# Designing a minibinder against ribosomal protein uS8

The target was the bacterial small ribosomal subunit protein uS8.

Target sequence: MLTDPIADFLTRIRNAQRARLGSVMTFHSGTNERIAKILKQEGFITDYAVKTDEQQKMKKQIDITLRYSSTMTPVIQGIKRMSTPGRRKYANREELEKNLKTFQTTIVSTSKGVLTDREAVEANVGGELLCQVS

Starting binder: DEELRREVLEEFRRLVREPPEDDIEIFYQNGRIIPAGPQREAFKRIYKRMGKELRKKFEKLAEKERDKTLSEIIEALEKE

Backbone model:
């Protein structure tokens, strides 16, 4: 049982990129799938797919297709876990807007769903800061 | 404006000429650029100093010219 499934998800991506792998399998969660959707939406990964292991019937996985430049530089420069079960981190709309940065995307859990910092600002909501991708 | 444009483009030209020899690839997704390559941090510093008009032109070229290098985008900007 994972104490922080989001941290595990990000670590698996980070390790796979360090090894220059084309893809990586991670355990599924609703939140991890929503994070993967944003990573694809924002261009940090090529694709993701949810896969079901019928023999283990409840062990869904997410297959992440990683993105690299032609010289094999990972498109993701870094991924940082923010809010953790032991130390939660939140921001309101104003704080999110003040901290928008050109080459960084903060993924935020809000009442309107899991959104990027820019989307949360546009939707006039704040929330829990899940991770930052650059 | 024109002076800032010339300064930024000249800085980008210097970046592309200097080691390491790999050019920076410019990906475009969801209204934003994503630089990838060994010198992407230097690119990011220069890019942040761009004025709005040059940034818009840069982004339009990145969107049109899929999987372009920085060199290719600079060349296109200089020819307008």
């Amino acid at each position: 049982m994972l104490t922080d499934p989001i941290a595990d998800f990000l670590t698996r991506i980070r390790n796979a990129q360090r090894a220059r792998l084309g893809s990586v399998m991670t355990f599924h969660s609703g939140t991890n799938e929503r994070i993967a959707k944003i990573l694809k939406q924002e261009g940090f990964i090529t694709d993701y797919a949810v896969k079901t292991d019928e023999q283990q019937k409840m062990k869904k996985q997410i297959d992440i297709t990683l993105r690299y430049s032609s010289t094999m530089t990972p498109v993701i420069q870094g991924i940082k876990r923010m809010s953790t079960p032991g130390r939660r981190k939140y921001a309101n709309r104003e704080e999110l807007e003040k901290n928008l940065k050109t080459f960084q995307t903060t993924i935020v859990s809000t009442s309107k769903g899991v959104l990027t910092d820019r989307e949360a600002v546009e939707a006039n909501v704040g929330g829990e800061l899940l991770c930052q991708v650059s | 404006d024109e002076e800032l444009r010339r300064e930024v483009l000249e800085e980008f030209r210097r970046l592309v000429r200097e080691p390491p020899e790999d050019d920076i690839e410019i990906f475009y997704q969801n209204g934003r650029i994503i630089p990838a390559g060994p010198q992407r941090e230097a690119f990011k510093r220069i890019y942040k100093r761009m004025g709005k008009e040059l940034r818009k032109k840069f982004e339009k070229l990145a969107e049109k010219e899929r999987d372009k290098t920085l060199s290719e985008i600079i060349e296109a900007l200089e020819k307008e």

All structures and outcomes here came from a structural model, so they are plausible predictions that no experiment has checked.

## The binder's strands

The first mutant changed Q to G at position 29, R to K at 66 and I to V at 74. Only Q29, in the first strand, had steady contacts, with target E42 and G43. The mutant ranked about level with the start, which remained the lead. G29 only grazed the target, while binder I34 gained contact with target F44 and V75, perhaps offsetting the loss.

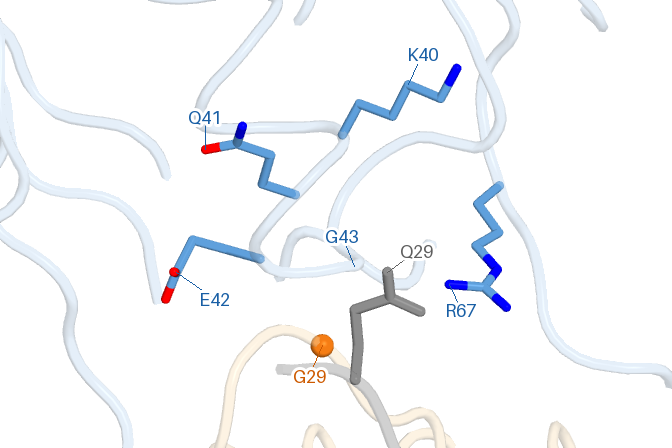
Q to G at 29 near target E42 and G43, with the old side chain gray, the new one orange and target residues blue. Each close-up shows one of several predicted models, with close polar atoms joined by dashes; some don't hold up in repeat predictions, and the text doesn't count them.

Next came R to Y at position 32, A to L at 36 and R to M at 40. In the second strand, R32 hydrogen-bonded to the backbone of target T102 and lay against the like-charged R118, while A36 brushed target S69 and V75. Helical R40 touched target Q77 and bonded to the P74 and V75 backbone. Predicted affinity was essentially unchanged, and the lead stayed. Y32 nestled among target F44, F103, Q104 and R118, L36 reached V75 and Q77, and M40 retained Q77. Added packing may have balanced R40's lost bonds.

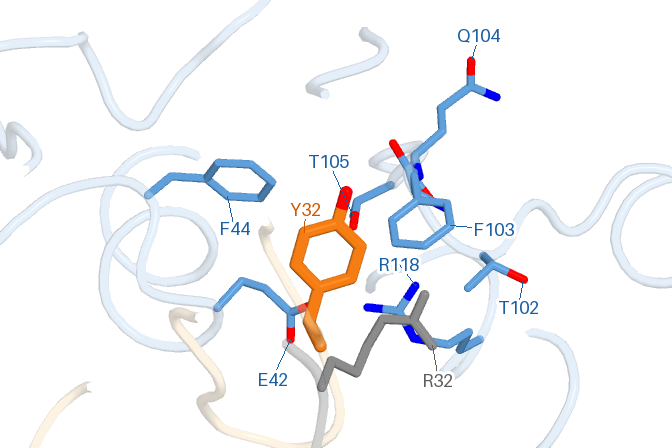
R to Y at 32, with target F44, F103, Q104 and R118.

Another mutant changed E to L at position 25, N to D at 30 and Y to F at 47. E25 hydrogen-bonded to target S70, N30 bonded to target E42, and Y47 lay against target T102 and F103. It ranked far lower, and the model could not place it reliably. Leucine cannot make E25's side-chain bonds, and D30 might repel E42.

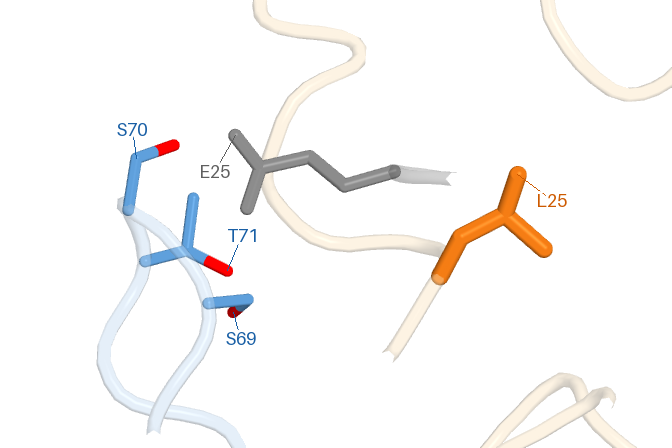
E to L at 25, overlaid on the earlier pose beside target S69 and S70.

## The second helix and neighboring strands

Q to E at position 29 was combined with E to R at 41 and K to L at 44. Q29 touched target E42 and G43. E41 and K44, in the second helix, hydrogen-bonded to target Q77, and K44 also met target F103. Predicted binding was much weaker, with no dependable placement. Another acid near E42 was one possible cause.

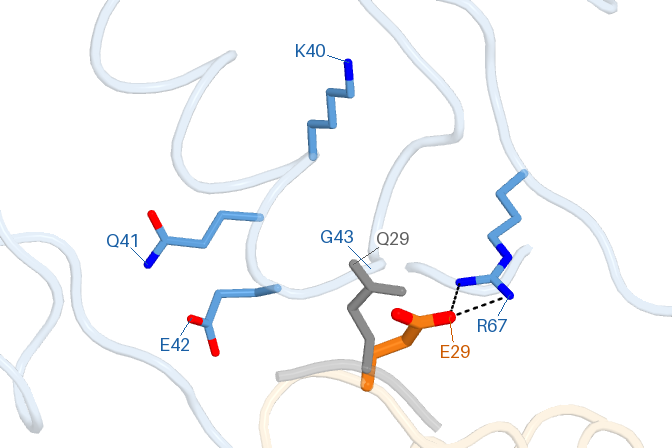
Q to E at 29, near target E42 and G43.

The following mutant changed F to Y at position 27, Q to Y at 29 and K to W at 44. F27 rested against target R67, S69 and V75, Q29 against E42 and G43, and K44 against F103 and Q77. Predicted affinity fell sharply. Y29 gained a hydrogen bond to target R67, but Y27 lost S69. W44 kept F103, while binder I33 and P35 lost it, suggesting that the added bulk disturbed the fit.

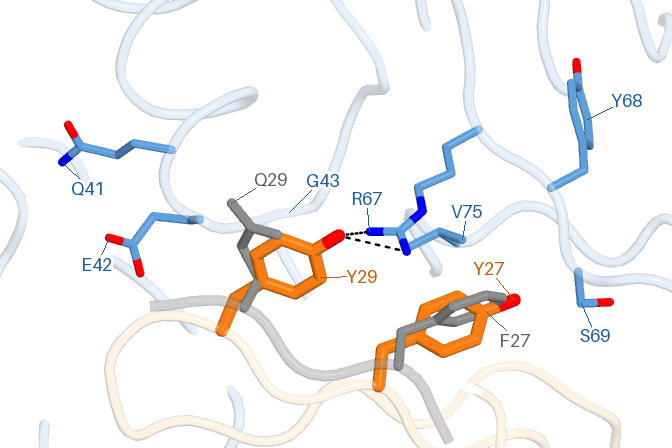
Q to Y at 29 and F to Y at 27, with target E42, R67 and V75.

A to T at position 36 came with R to A at 40 and A to I at 62. A36 skimmed target S69 and V75, R40 engaged P74, V75 and Q77, and A62 had no lasting contact. The mutant ranked much lower. T36 met target V75, but A40 scarcely reached Q77, so losing the long side chain probably contributed.

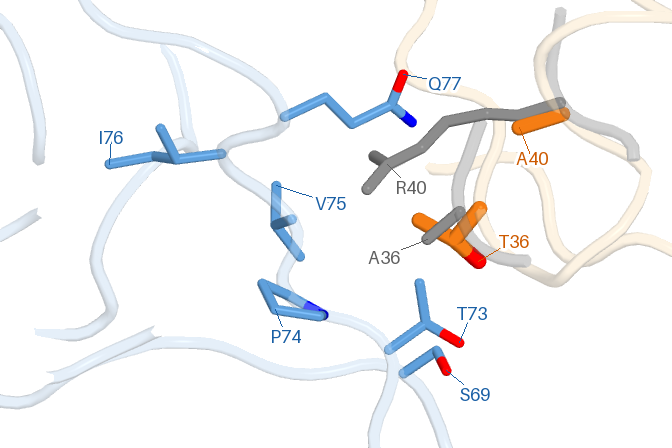
R to A at 40 and A to T at 36, with target P74, V75 and Q77.

Then came E to W at position 25, A to D at 36 and R to Y at 40. The old residues bonded to target S70, brushed S69 and V75, and bonded to the P74 and V75 backbone, respectively. Predicted binding weakened greatly, and the docking was uncertain. Rigid rings may have been poor substitutes for flexible, charged side chains, and D36 would have put a charge beside nonpolar target V75.

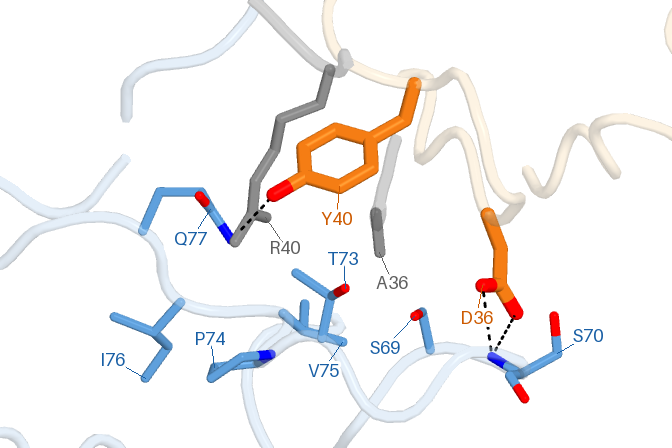
R to Y at 40 and A to D at 36, near target V75 and Q77.

## The strands and adjoining loops

The next mutant changed E to F at position 21, Q to G at 29, A to V at 36 and R to K at 66. Loop residues E21 and R66 had no steady contacts, Q29 touched target E42 and G43, and A36 lightly met S69 and V75. It ranked higher and became the current lead, carrying all four changes forward.

V36 sat against target T73 and V75, and binder I34 gained F44 and V75, although R40 lost its backbone bonds. G29 and K66 had already appeared in a neutral mutant, so valine's snug nonpolar fit was an attractive explanation. It was not isolated, however, and F21 might have helped without touching the target.

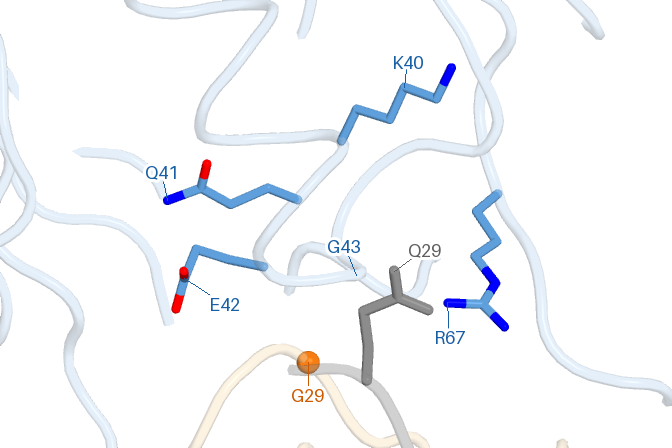
Q to G at 29, near target Q41, E42 and G43.

On this background, E to P at position 25 joined I to A at 33, R to A at 40 and K to R at 48. E25 bonded to target S70, R40 now bonded to Q77, and I33 and K48 touched F103. Predicted affinity was far lower, and no trustworthy complex emerged. Trimming side chains at 25, 33 and 40 probably weakened several anchors at once.

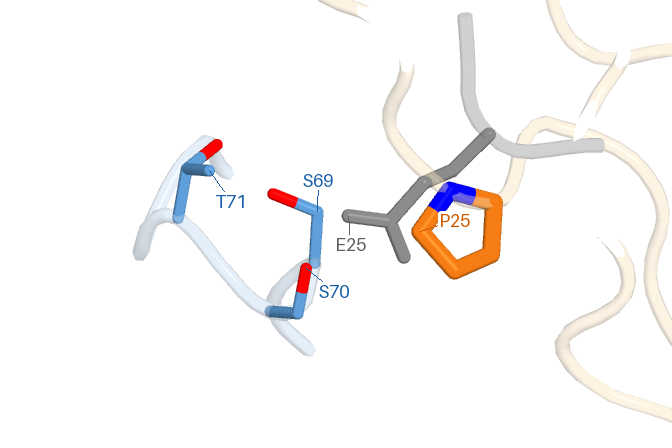
E to P at 25, overlaid on the earlier pose beside target S69 and S70.

Another mutant changed F to W at position 27, I to W at 33, R to T at 40 and K to V at 44. F27 covered target R67, S69 and V75, R40 held Q77, and I33 and K44 flanked F103. It ranked far below the current lead, with its position unresolved. The tryptophans may have crowded their sites while the shorter helix residues fell out of reach.

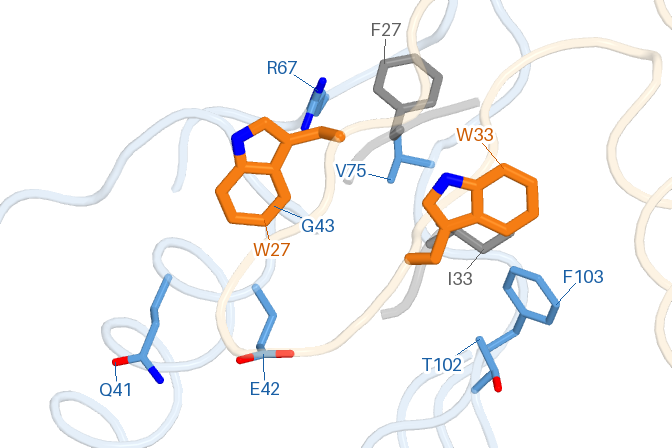
F to W at 27 and I to W at 33, with target R67, V75 and F103.

F to Y at position 27 was also tried with G to K at 29, I to M at 33 and K to L at 44. F27 contacted target R67, S69 and V75, G29 grazed Q41 through G43, and I33 and K44 met F103. Predicted binding was weaker. M33 and L44 preserved contact with F103, and K29 added little. Y27 retained only V75, and binder I34 lost G43 and V75, suggesting less well seated strands.

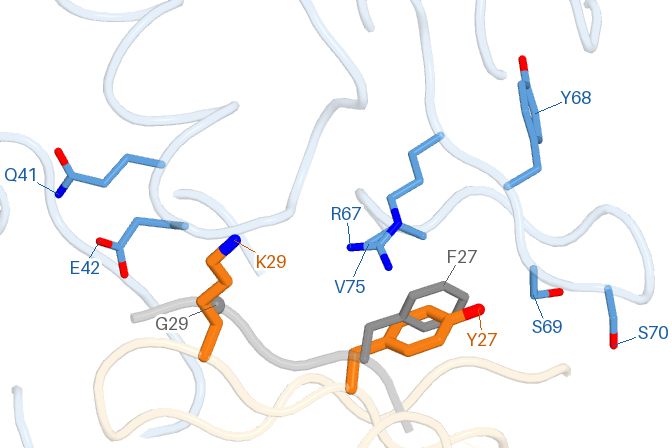
F to Y at 27 and G to K at 29, with target E42, R67 and V75.

## The rim of the interface

The next changes were P to H at position 19, D to E at 67 and I to V at 74. Only D67, in a binder loop, engaged the target, through a salt bridge to target R67. Predicted affinity rose, and this mutant became the current lead. None of the new residues made steady contact and that bridge disappeared, so the contacts did not explain the gain.

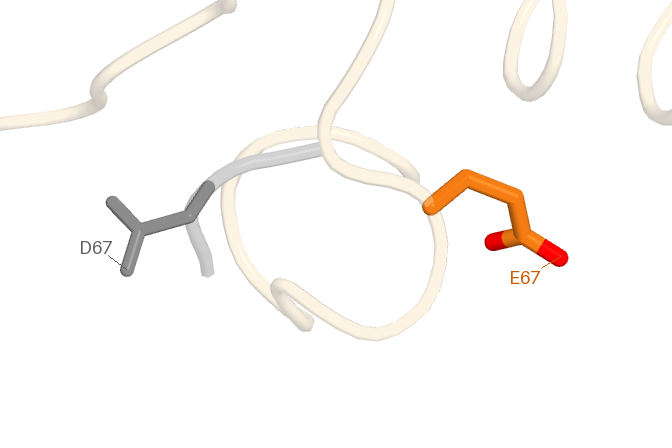
D to E at 67, with the old binder overlaid on the new pose and no target residue close enough to draw.

I to V at position 24 followed, with P to K at 38 and K to E at 44. I24 and P38 were loop residues without steady contacts, and K44 leaned on target F103. Predicted binding was stronger, and all three changes entered the current lead. E44 still touched F103, presumably through its methylene groups. Binder V36 gained target Q77, and R40 switched its hydrogen bond from Q77 to the F103 backbone. A subtle repositioning may have helped, but no single change could be credited.

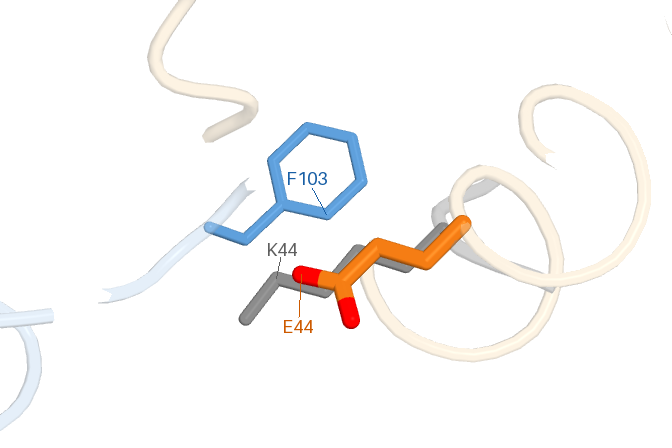
K to E at 44, beside target F103.

## The center of the interface

A further mutant changed E to N at position 25, R to V at 32, I to M at 34 and F to I at 43. E25 bonded to target S70, and R32 to T105 and the backbone of K101, T102 and Q104. I34 contacted target G43, F44 and V75, while F43 met F103. It ranked much lower, and the model found no convincing arrangement. Valine lacks the reach and side-chain hydrogen bonding of arginine or tyrosine, which may have contributed.

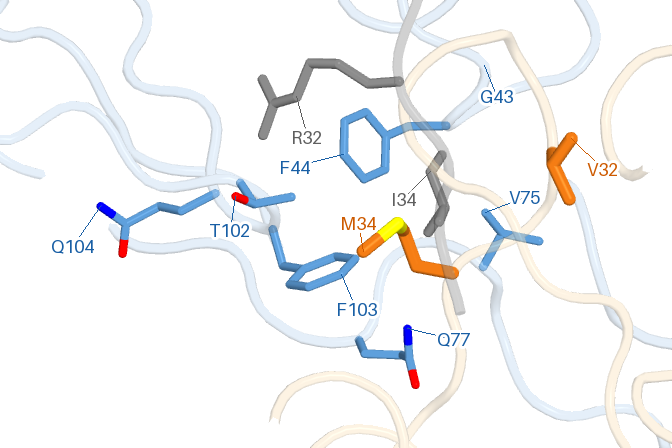
R to V at 32 and I to M at 34, overlaid on the earlier pose near target F44, V75 and T102.

In the first strand, E to P at position 25 accompanied F to V at 27 and G to N at 29. E25 bonded to target S70, F27 spanned R67, S69 and V75, and G29 skimmed Q41 through G43. Predicted affinity dropped steeply. P25 kept only S69, V27 kept only V75, and binder N30 lost target E42. New bonds, including one from N29 to the target Q41 backbone, apparently could not compensate.

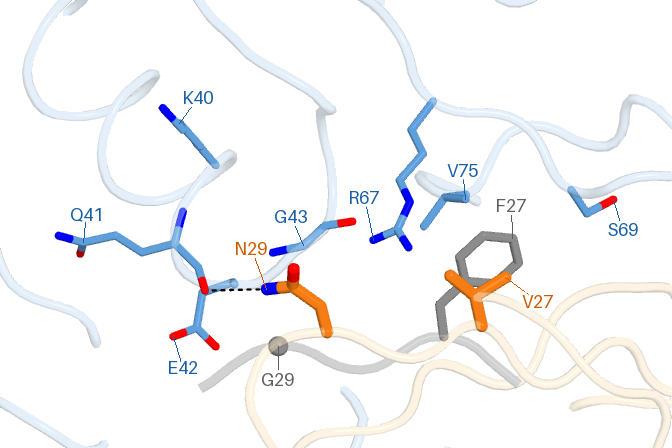
F to V at 27 and G to N at 29, with target Q41, R67 and V75.

V to T at position 36 was combined with R to A at 40 and E to K at 44. V36 touched target T73, V75 and Q77, R40 linked Q77 to the F103 backbone, and E44 met F103. This mutant ranked lower. K44 kept F103, but T36 retained only V75 and A40 lost steady contact altogether. Thinner coverage around target Q77 was a likely cause.

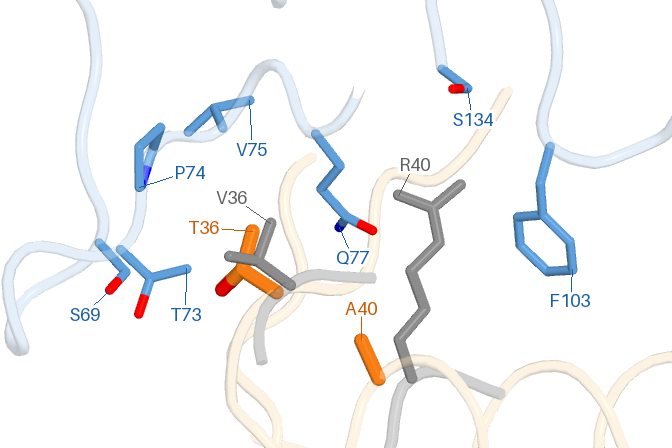
V to T at 36 and R to A at 40, with target V75, Q77 and F103.

G to T at position 31 came with V to N at 36 and R to H at 40. G31 sat in the turn between the strands without steady contact, V36 covered target T73, V75 and Q77, and R40 bridged Q77 and F103. Predicted binding was far weaker, and the placement was doubtful. Threonine may have strained the turn, with N36 too polar and H40 too short for their sites.

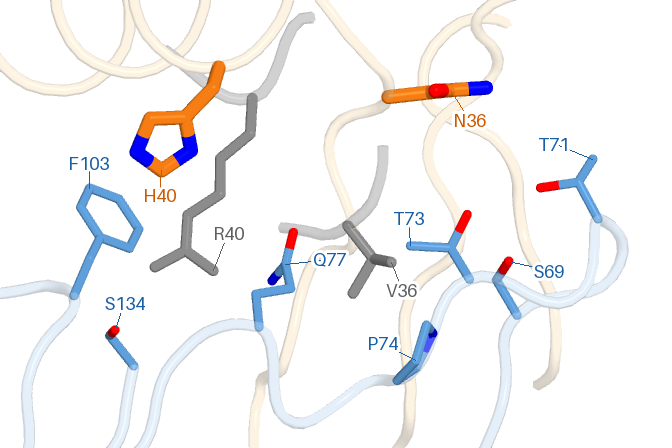
V to N at 36 and R to H at 40, overlaid on the earlier pose near target T73, Q77 and F103.

## What the uS8 surface favored

The best design was the lead established by the changes at 24, 38 and 44. It ranked far higher than the start and had a confidently modelled interface.

Final binder: DEELRREVLEEFRRLVREHPFDDVEIFYGNGRIIPVGKQREAFERIYKRMGKELRKKFEKLAEKEKEKTLSEIVEALEKE

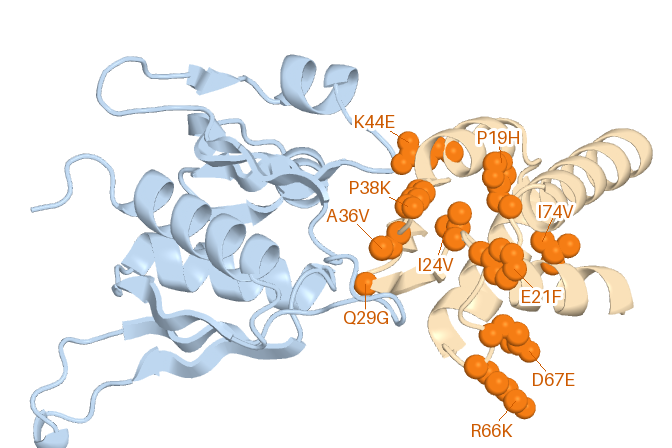
The final complex, with the target pale blue, the binder pale orange and side chains differing from the start as orange spheres.

Because changes always came in groups, each positional preference is an inference. The predictions favored a nonpolar core of binder F27, I34 and V36 around target V75, with I33, P35, F43 and Y47 surrounding target F103. Position 36 suited valine and tolerated leucine, while the neighbor of F103 at 44 did best as glutamate.

Polar anchors framed this core: binder E25 bonded to target S70, N30 to E42, R32 to T105 and nearby backbone, and R40 to the F103 backbone, while E65 paired with target R67. Tyrosine at 32 and methionine at 40 were tolerated together, suggesting that reach mattered more than charge there.

The predictions argued against replacing E25, F27 or I33, putting polar residues at 36, using short or aromatic residues at 40, and placing hydrophobic ones at 44. At 29 they favored leaving room with glycine over adding a new charged or bulky side chain.